Supplementary Note: Sequential variants of a nanobody modelled against a Crp/Fnr family transcriptional regulator

The target was a Crp/Fnr family transcriptional regulator from Methylobacteriaceae, a member of a family of bacterial proteins that control genes by binding DNA. The binder was a nanobody of 121 residues, numbered sequentially along the chain. All structures and binding effects described here were computed, not measured, and any of them may be mistaken.

Target sequence: MKVTAPRSVVVLEGIVSTYKTTQAGRRQAMAYHVPGDVPDLQSLHLKVLDNSISAVGLCRVGFVQHDAIRHSMRAHPRLEAVFWRSTLIDAALVREWMLNVGRREAYARMAHLLCELITRLQVIGLSSDYTCLLPMTQPELADALGITPVHVNRTLRDLKAAGLITLRSRRLTVHDWEGPKAAAEFDPIYLHLGSDEAE

Starting design: EVQLVESGGGLVQPGGSLRLSCAASGSITDVIVRAWYRQAPGKGRELVAGIDSDGDTFYADSVKGRFTISRDNAKNTLYLQMNSLRPEDTAVYYCAFKLESEGGYGATTYWGQGTLVTVSS

The predicted pose of the binder on its target:
Amino acid sequence: MKVTAPRSVVVLEGIVSTYKTTQAGRRQAMAYHVPGDVPDLQSLHLKVLDNSISAVGLCRVGFVQHDAIRHSMRAHPRLEAVFWRSTLIDAALVREWMLNVGRREAYARMAHLLCELITRLQVIGLSSDYTCLLPMTQPELADALGITPVHVNRTLRDLKAAGLITLRSRRLTVHDWEGPKAAAEFDPIYLHLGSDEAE
Amino acid sequence: EVQLVESGGGLVQPGGSLRLSCAASGSITDVIVRAWYRQAPGKGRELVAGIDSDGDTFYADSVKGRFTISRDNAKNTLYLQMNSLRPEDTAVYYCAFKLESEGGYGATTYWGQGTLVTVSS
Repeated sequence: MKVTAPRSVVVLEGIVSTYKTTQAGRRQAMAYHVPGDVPDLQSLHLKVLDNSISAVGLCRVGFVQHDAIRHSMRAHPRLEAVFWRSTLIDAALVREWMLNVGRREAYARMAHLLCELITRLQVIGLSSDYTCLLPMTQPELADALGITPVHVNRTLRDLKAAGLITLRSRRLTVHDWEGPKAAAEFDPIYLHLGSDEAE
Repeated sequence: EVQLVESGGGLVQPGGSLRLSCAASGSITDVIVRAWYRQAPGKGRELVAGIDSDGDTFYADSVKGRFTISRDNAKNTLYLQMNSLRPEDTAVYYCAFKLESEGGYGATTYWGQGTLVTVSS
């Protein structure tokens, strides 16, 4: 059991995962966090950490003191609503990952994760022309998708053979967006990308 | 900067063949994918075939077994051999080279002007 520190993590570069592990040692990633995200924002209010955080490949993080966050919220009262919205969207992402792991076949599951990542990275300027860095190893993708690394390898091979993606040197390219989008049943509504007032 | 010029389009009867060429010039470095796309009137642009930097090829289902993509790296040329042509293959065919962007996060795609392929009796 780990008591929360008086600070939170901000992803500056790369991707961070939050995960849990069963007593038998089997790992399930619960979310990926992209630059600008605060994977442990709940530690501002919760005294115990209920999951673990790990870098995915090369990663750079910053730390923000909780007192600085509280000061900022006092100076800018709307900021509390912004953080609340952020945690609501995090919950929506976890619900979609649960649906993915629980009900989608491996092919659709992989396509969905890749579409989500490209979409999230594009919003923050870290993807262009349906191409992004994909730093996950196959075992790490297996932890996100709830399947074996061998199954991940086969699934990626199938996506490449269908002409939907190229994956080389940690670079993902989607060749025809409508293909992986349809295979995944990908609908970005759960990402809440539209402009919305926090009130 | 990369410039792409397609050639080899034309009118052909169903069942016929055409070979498209795409000559590339300029700074061609860090290529991710070389591909052919097509766009029929009133439809969106769709992938036809691609070849990655490792030489692995991939094809749209509608053209598998009929079309073959190939490249000549010494001449910076991409080819599309189109056999057993059908009326639904009628489209403007575009060559595309996708290169890694500066900064390493994404890609820049360069397009040719297109070459018209018409398959009709």

In its modelled pose, the starting design sat on a surface formed by target residues 126–133 and 160–176. From CDR1, Ile32 lay against target Arg171 and Val33 against target His175. In CDR2, Ser53 hydrogen-bonded to target Arg168, and Phe58 rested on target Gly163 and His175. CDR3 supplied the most contacts: Lys98 formed a salt bridge with target Asp129, Glu100 formed one with target Arg171, Tyr105 lay against target Leu126, and the stretch from Gly104 to Thr109 made several backbone hydrogen bonds. The framework residue Tyr37 hydrogen-bonded to the backbone of target His175. Each variant below was compared with the current lead, meaning the best design up to that point.

Variant 1. G106F, in CDR3, was predicted to be very harmful, and the starting design remained the current lead. Gly106 had no side chain to offer; its backbone hydrogen-bonded to target Arg171. With Phe106 the model no longer gave a trustworthy placement. A likely reason is size: a bulky ring probably does not fit where the backbone runs so close to the target.

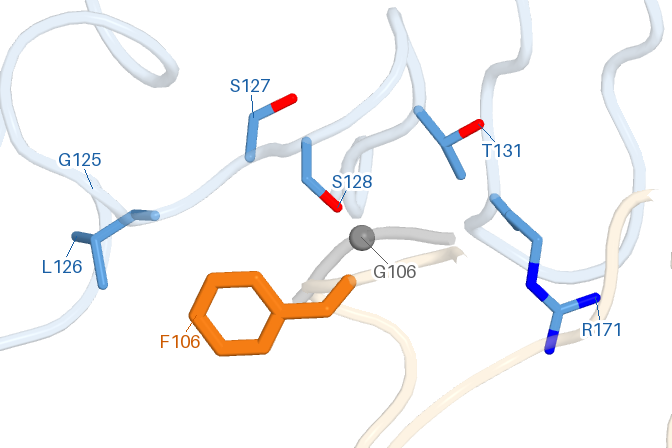
Close-up of G106F, with the old side chain in gray, the new one in orange and target residues Gly125, Leu126, Ser127, Ser128, Thr131 and Arg171 in blue. The close-ups each come from a single predicted structure, whose polar contacts are dashed; the discussion ignores those that don't recur across predictions.

Variant 2. T109M, near the end of CDR3, was expected to enhance affinity, and it became the current lead. Thr109 had hydrogen-bonded to target Asp129 through both backbone and side chain, whereas Met109 only grazed that residue. Elsewhere, Ile32 now also touched target Thr173, and Lys98 gained hydrogen bonds to Thr173 and to the backbone of Val174. These gains may have outweighed the local loss, though the contacts do not show how the swap produced them.

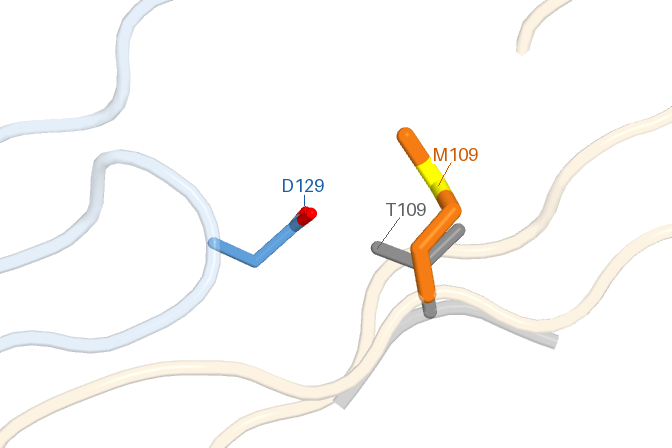
Close-up of T109M, with target residue Asp129 drawn.

Variant 3. I32E, in CDR1, was strongly disfavored by the calculation, so the current lead did not change. Ile32 had packed its greasy side chain against target Arg171 and Thr173. Glu32 might have been thought a partner for the arginine, but the model found no dependable pose for it. The charged side chain probably could not replace the nonpolar packing.

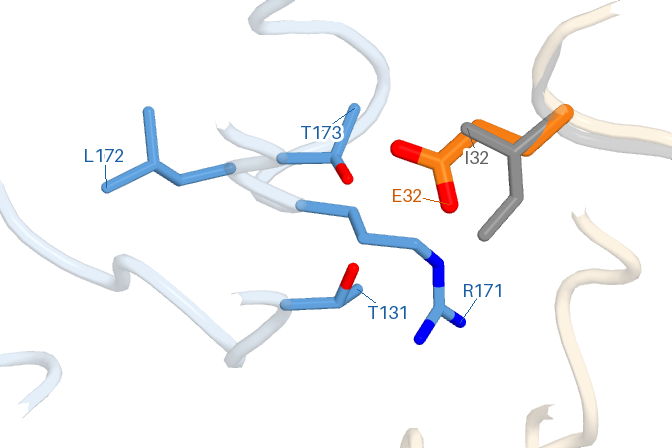
Close-up of I32E, laid onto the earlier design's pose, with target residues Thr131, Arg171, Leu172 and Thr173 drawn.

Variant 4. F58S, in CDR2, was expected to reduce affinity greatly, and it was not carried forward. Phe58 had covered target Gly163 and His175 with its aromatic ring. Serine is much smaller and polar, and the modelled binding mode became unreliable once it was in place. The loss of nonpolar surface is the probable cause.

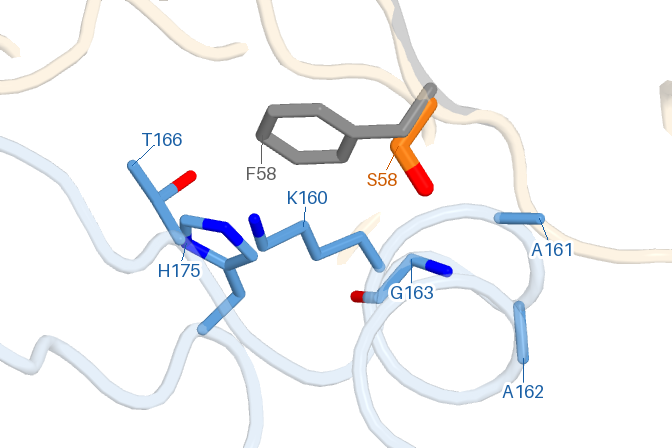
Close-up of F58S, laid onto the earlier design's pose, with target residues Lys160, Ala161, Ala162, Gly163, Thr166 and His175 drawn.

Variant 5. V33N, in CDR1, was predicted to be harmless, with affinity about level, so the current lead was kept. Val33 had packed against target His175. In a shifted pose, Asn33 instead hydrogen-bonded to the backbone of target Ala161 and Ala162 and rested on Gly163. The new polar contacts may have roughly repaid the lost nonpolar one, but the change of pose makes a direct comparison uncertain.

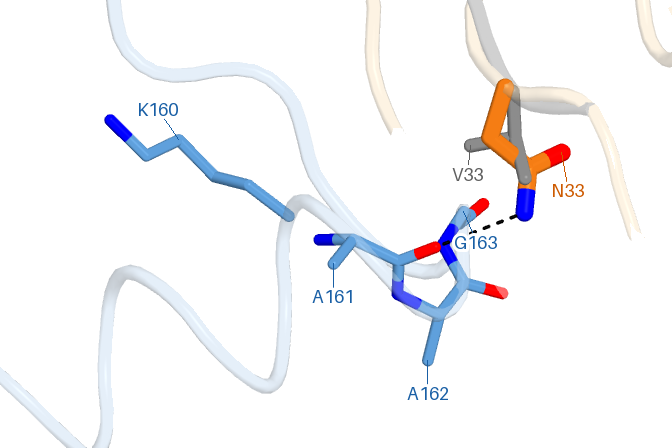
Close-up of V33N, with the old binder laid onto the new pose and target residues Lys160, Ala161, Ala162 and Gly163 drawn.

Variant 6. E100V, in CDR3, was favored by the calculation and joined T109M in the current lead. Glu100 had both packed against target Arg171 and formed a salt bridge with it; Val100 kept only the packing. Losing a salt bridge would ordinarily be expected to cost affinity, so the contacts alone do not explain the gain. One possibility is that a nonpolar side chain is easier to bury here than a charged one.

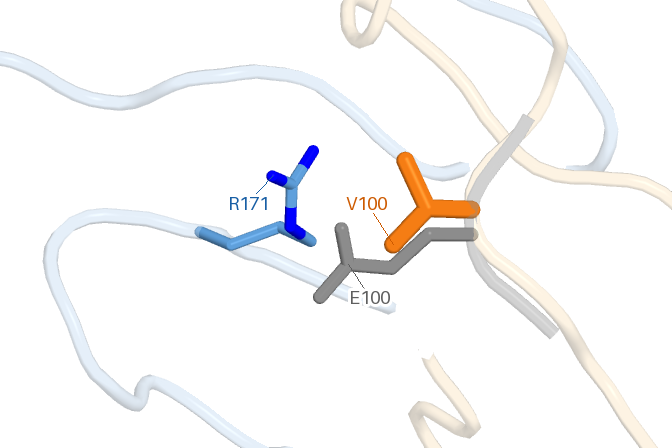
Close-up of E100V, with target residue Arg171 drawn.

Variant 7. A107Y, in CDR3, made the modelled interaction far weaker, and the current lead stood. The backbone of Ala107 had hydrogen-bonded with target Ser128, while its small methyl group sat against Thr131. After the swap to tyrosine, the model could not position the binder with any certainty. The much larger side chain probably lacked room at this close backbone contact.

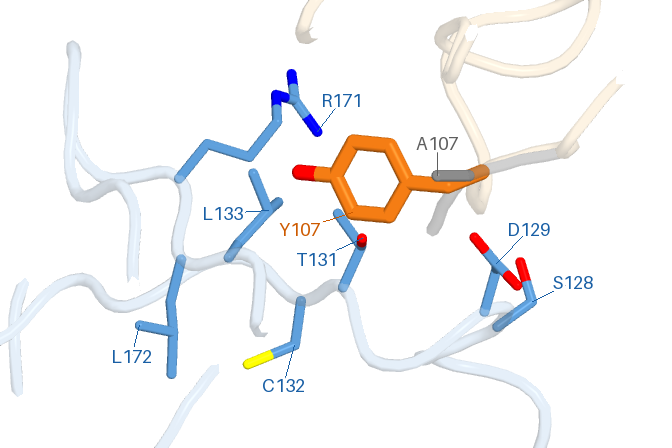
Close-up of A107Y, laid onto the earlier design's pose, with target residues Ser128, Asp129, Thr131, Cys132, Leu133, Arg171 and Leu172 drawn.

Variant 8. F58H, in CDR2, was predicted to be severely harmful and was set aside. Phe58 still packed on target Gly163 and His175 in the current lead. Histidine also has an aromatic ring, but a smaller and more polar one, and no convincing pose came with it. Aromaticity alone therefore seems not to be enough at this position.

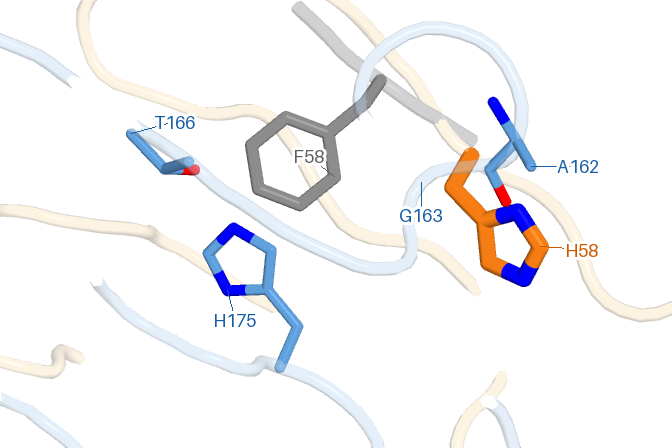
Close-up of F58H, with target residues Ala162, Gly163, Thr166 and His175 drawn.

Variant 9. M109Y, in CDR3, was expected to reduce affinity by a wide margin, leaving the current lead in place. Met109 made only slight contact with target Asp129, so there was little direct interaction to lose. Even so, the modelled complex lost its definition with Tyr109. The contacts do not explain this; the bulk of the rigid ring may have been the problem.

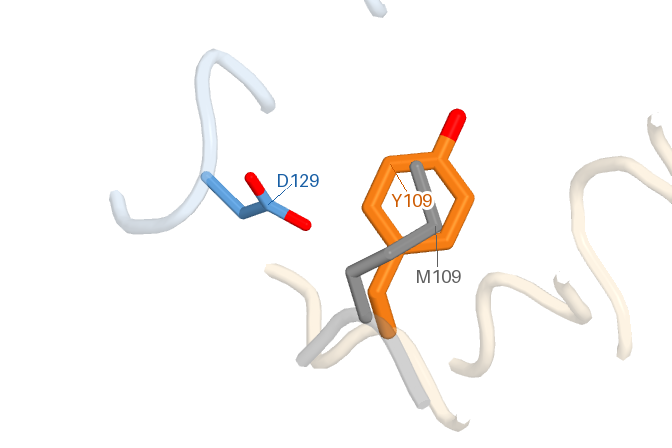
Close-up of M109Y, with target residue Asp129 drawn.

Variant 10. K98L, at the start of CDR3, was heavily disfavored by the calculation, and the current lead was retained. Lys98 had formed a salt bridge with target Asp129 and hydrogen bonds to Thr173 and to the backbone of Asp129 and Val174. Leucine can make none of these, and its pose could not be trusted. The missing positive charge beside an aspartate is the likeliest reason.

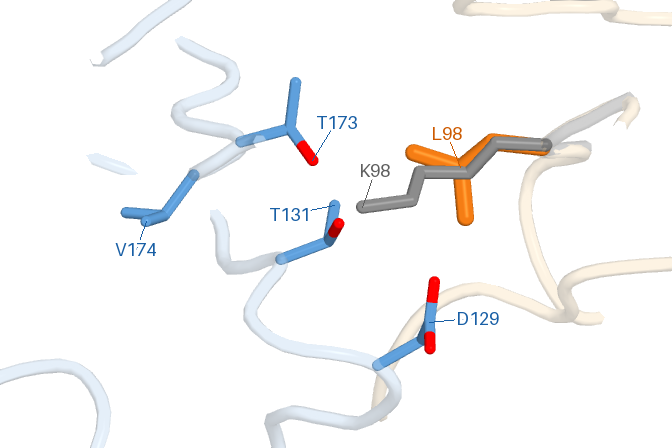
Close-up of K98L, laid onto the earlier design's pose, with target residues Asp129, Thr131, Thr173 and Val174 drawn.

Variant 11. D54T, in CDR2, was predicted to be helpful, and the current lead now carried T109M/E100V/D54T. Asp54 had packed on target Arg168 and formed a salt bridge with it. Thr54 kept the packing and replaced the salt bridge with a hydrogen bond. An acidic residue facing an arginine would normally look like the better match, so the listed contacts leave this improvement unexplained.

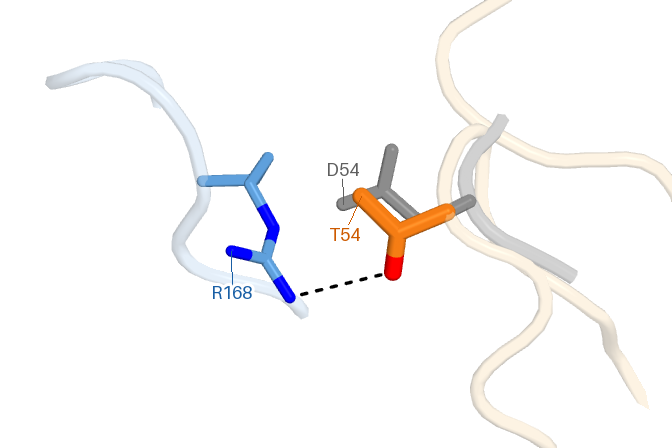
Close-up of D54T, with target residue Arg168 drawn.

Variant 12. S101G, in CDR3, left the predicted affinity essentially unchanged, and the current lead was not replaced. Ser101 had made only marginal contact with target Ser128, and Gly101 made no lasting contact with the target at all. So little was lost that a neutral result is unsurprising.

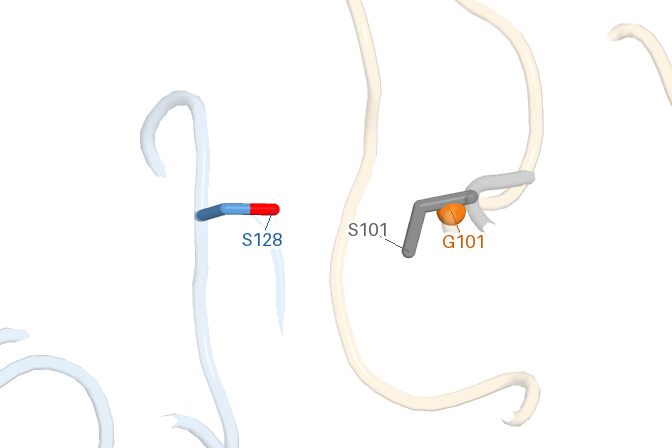
Close-up of S101G, with target residue Ser128 drawn.

Variant 13. M109Y, tried again now that D54T was present, was once more predicted to be very harmful, and Met109 stayed in the current lead. As before, the methionine only skimmed target Asp129, and the tyrosine left the model without a reliable pose. The altered CDR2 did not rescue the swap, which is consistent with a limit on side-chain bulk at this position.

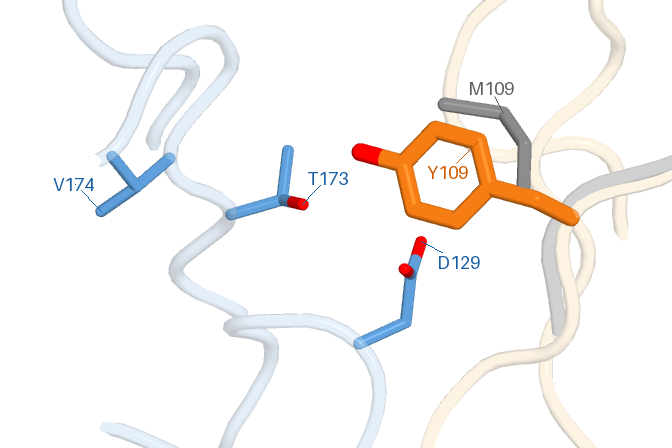
Close-up of M109Y, laid onto the earlier design's pose, with target residues Asp129, Thr173 and Val174 drawn.

Variant 14. K98T, in CDR3, weakened the modelled interaction drastically and was not adopted. Lys98 was still joined to target Asp129 by a salt bridge and hydrogen-bonded to Thr173 and to the backbone of Asp129 and Val174. Threonine can form hydrogen bonds but is short and uncharged, and the predicted pose was not dependable. Polarity without the positive charge and reach of lysine appears insufficient.

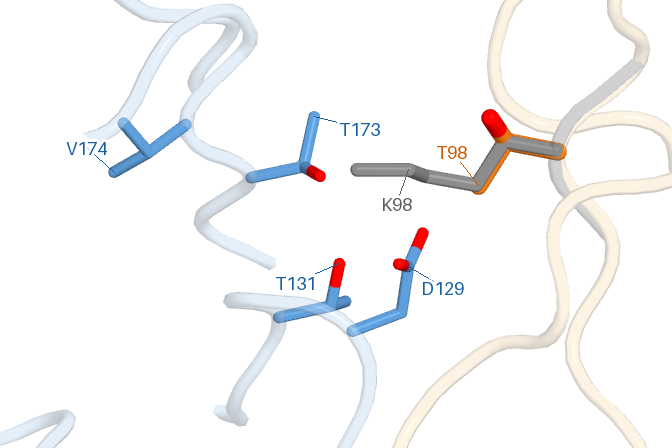
Close-up of K98T, laid onto the earlier design's pose, with target residues Asp129, Thr131, Thr173 and Val174 drawn.

Variant 15. F58Y, in CDR2, was expected to be strongly detrimental, so Phe58 remained in the current lead. This is a conservative swap, adding one hydroxyl group to the ring that lay on target Gly163 and His175. Nevertheless, the model lost confidence in how the binder sat. The added hydroxyl may be poorly tolerated in a contact that is otherwise nonpolar.

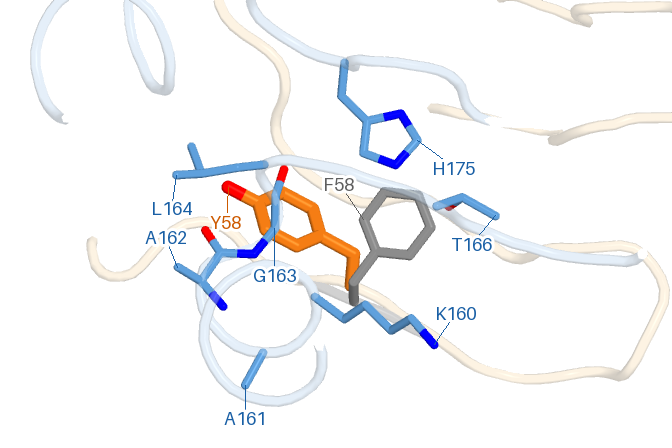
Close-up of F58Y, laid onto the earlier design's pose, with target residues Lys160, Ala161, Ala162, Gly163, Leu164, Thr166 and His175 drawn.

Variant 16. Y59T, in CDR2, was predicted to be harmful, though less drastically than the swaps at its neighbor Phe58, and the current lead was unchanged. Tyr59 had touched target Ala162 and Gly163 only lightly, and Thr59 lost even that. The smaller side chain probably gave up some useful surface at the edge of the interface.

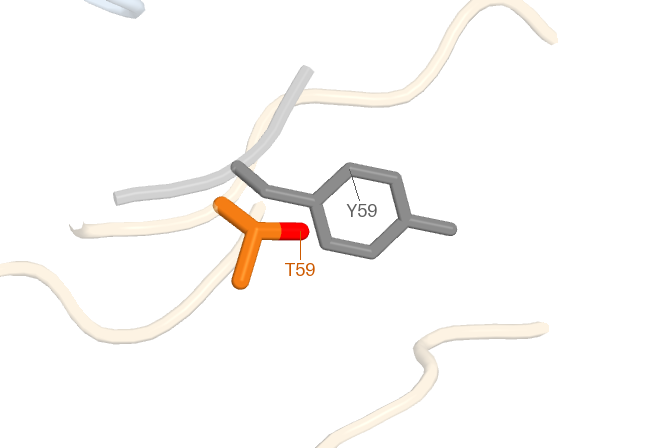
Close-up of Y59T, where no target residue is close enough to be drawn.

The best design overall was therefore the starting nanobody with D54T/E100V/T109M, predicted to bind far more strongly than the starting design, with moderate confidence in its modelled interface.

Final design: EVQLVESGGGLVQPGGSLRLSCAASGSITDVIVRAWYRQAPGKGRELVAGIDSTGDTFYADSVKGRFTISRDNAKNTLYLQMNSLRPEDTAVYYCAFKLVSEGGYGATMYWGQGTLVTVSS

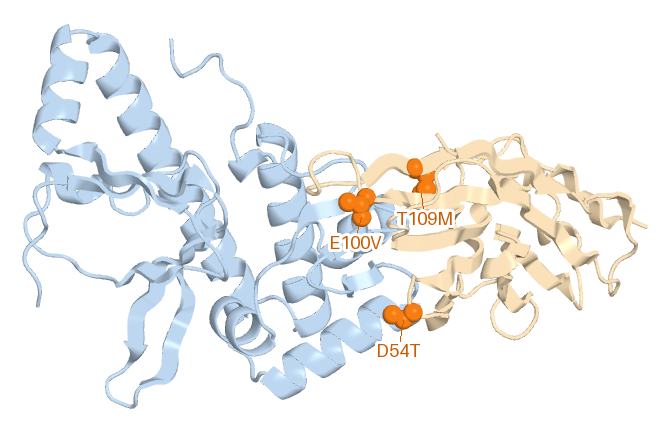
The whole final complex, with the target in pale blue, the binder in pale orange and the side chains that differ from the start shown as orange spheres.

Taken together, the predictions favor a binder that meets this target with a few firmly defined contacts. Position 98 calls for lysine, whose positive charge pairs with target Asp129; neither a nonpolar nor a small polar replacement served. Position 58 calls for phenylalanine against target Gly163 and His175, since serine, histidine and even tyrosine all failed. At position 32 a nonpolar side chain suits target Arg171 and Thr173, and glutamate did not. Positions 106 and 107, where the CDR3 backbone hydrogen-bonds to target Arg171 and Ser128, favor the small residues already there, and large aromatic ones are best avoided.

Around the target's arginines, the calculation did not reward acidic side chains as simple charge pairing would suggest: valine was preferred to glutamate near Arg171, and threonine to aspartate near Arg168. This is not a rule against acids, because Asp56 forms a salt bridge with Arg168 in the final model. At position 109 methionine was favored over threonine and tyrosine, for reasons the contacts only partly reveal. Tyr59 seems worth keeping, while positions 33 and 101 tolerated the single swap tried at each.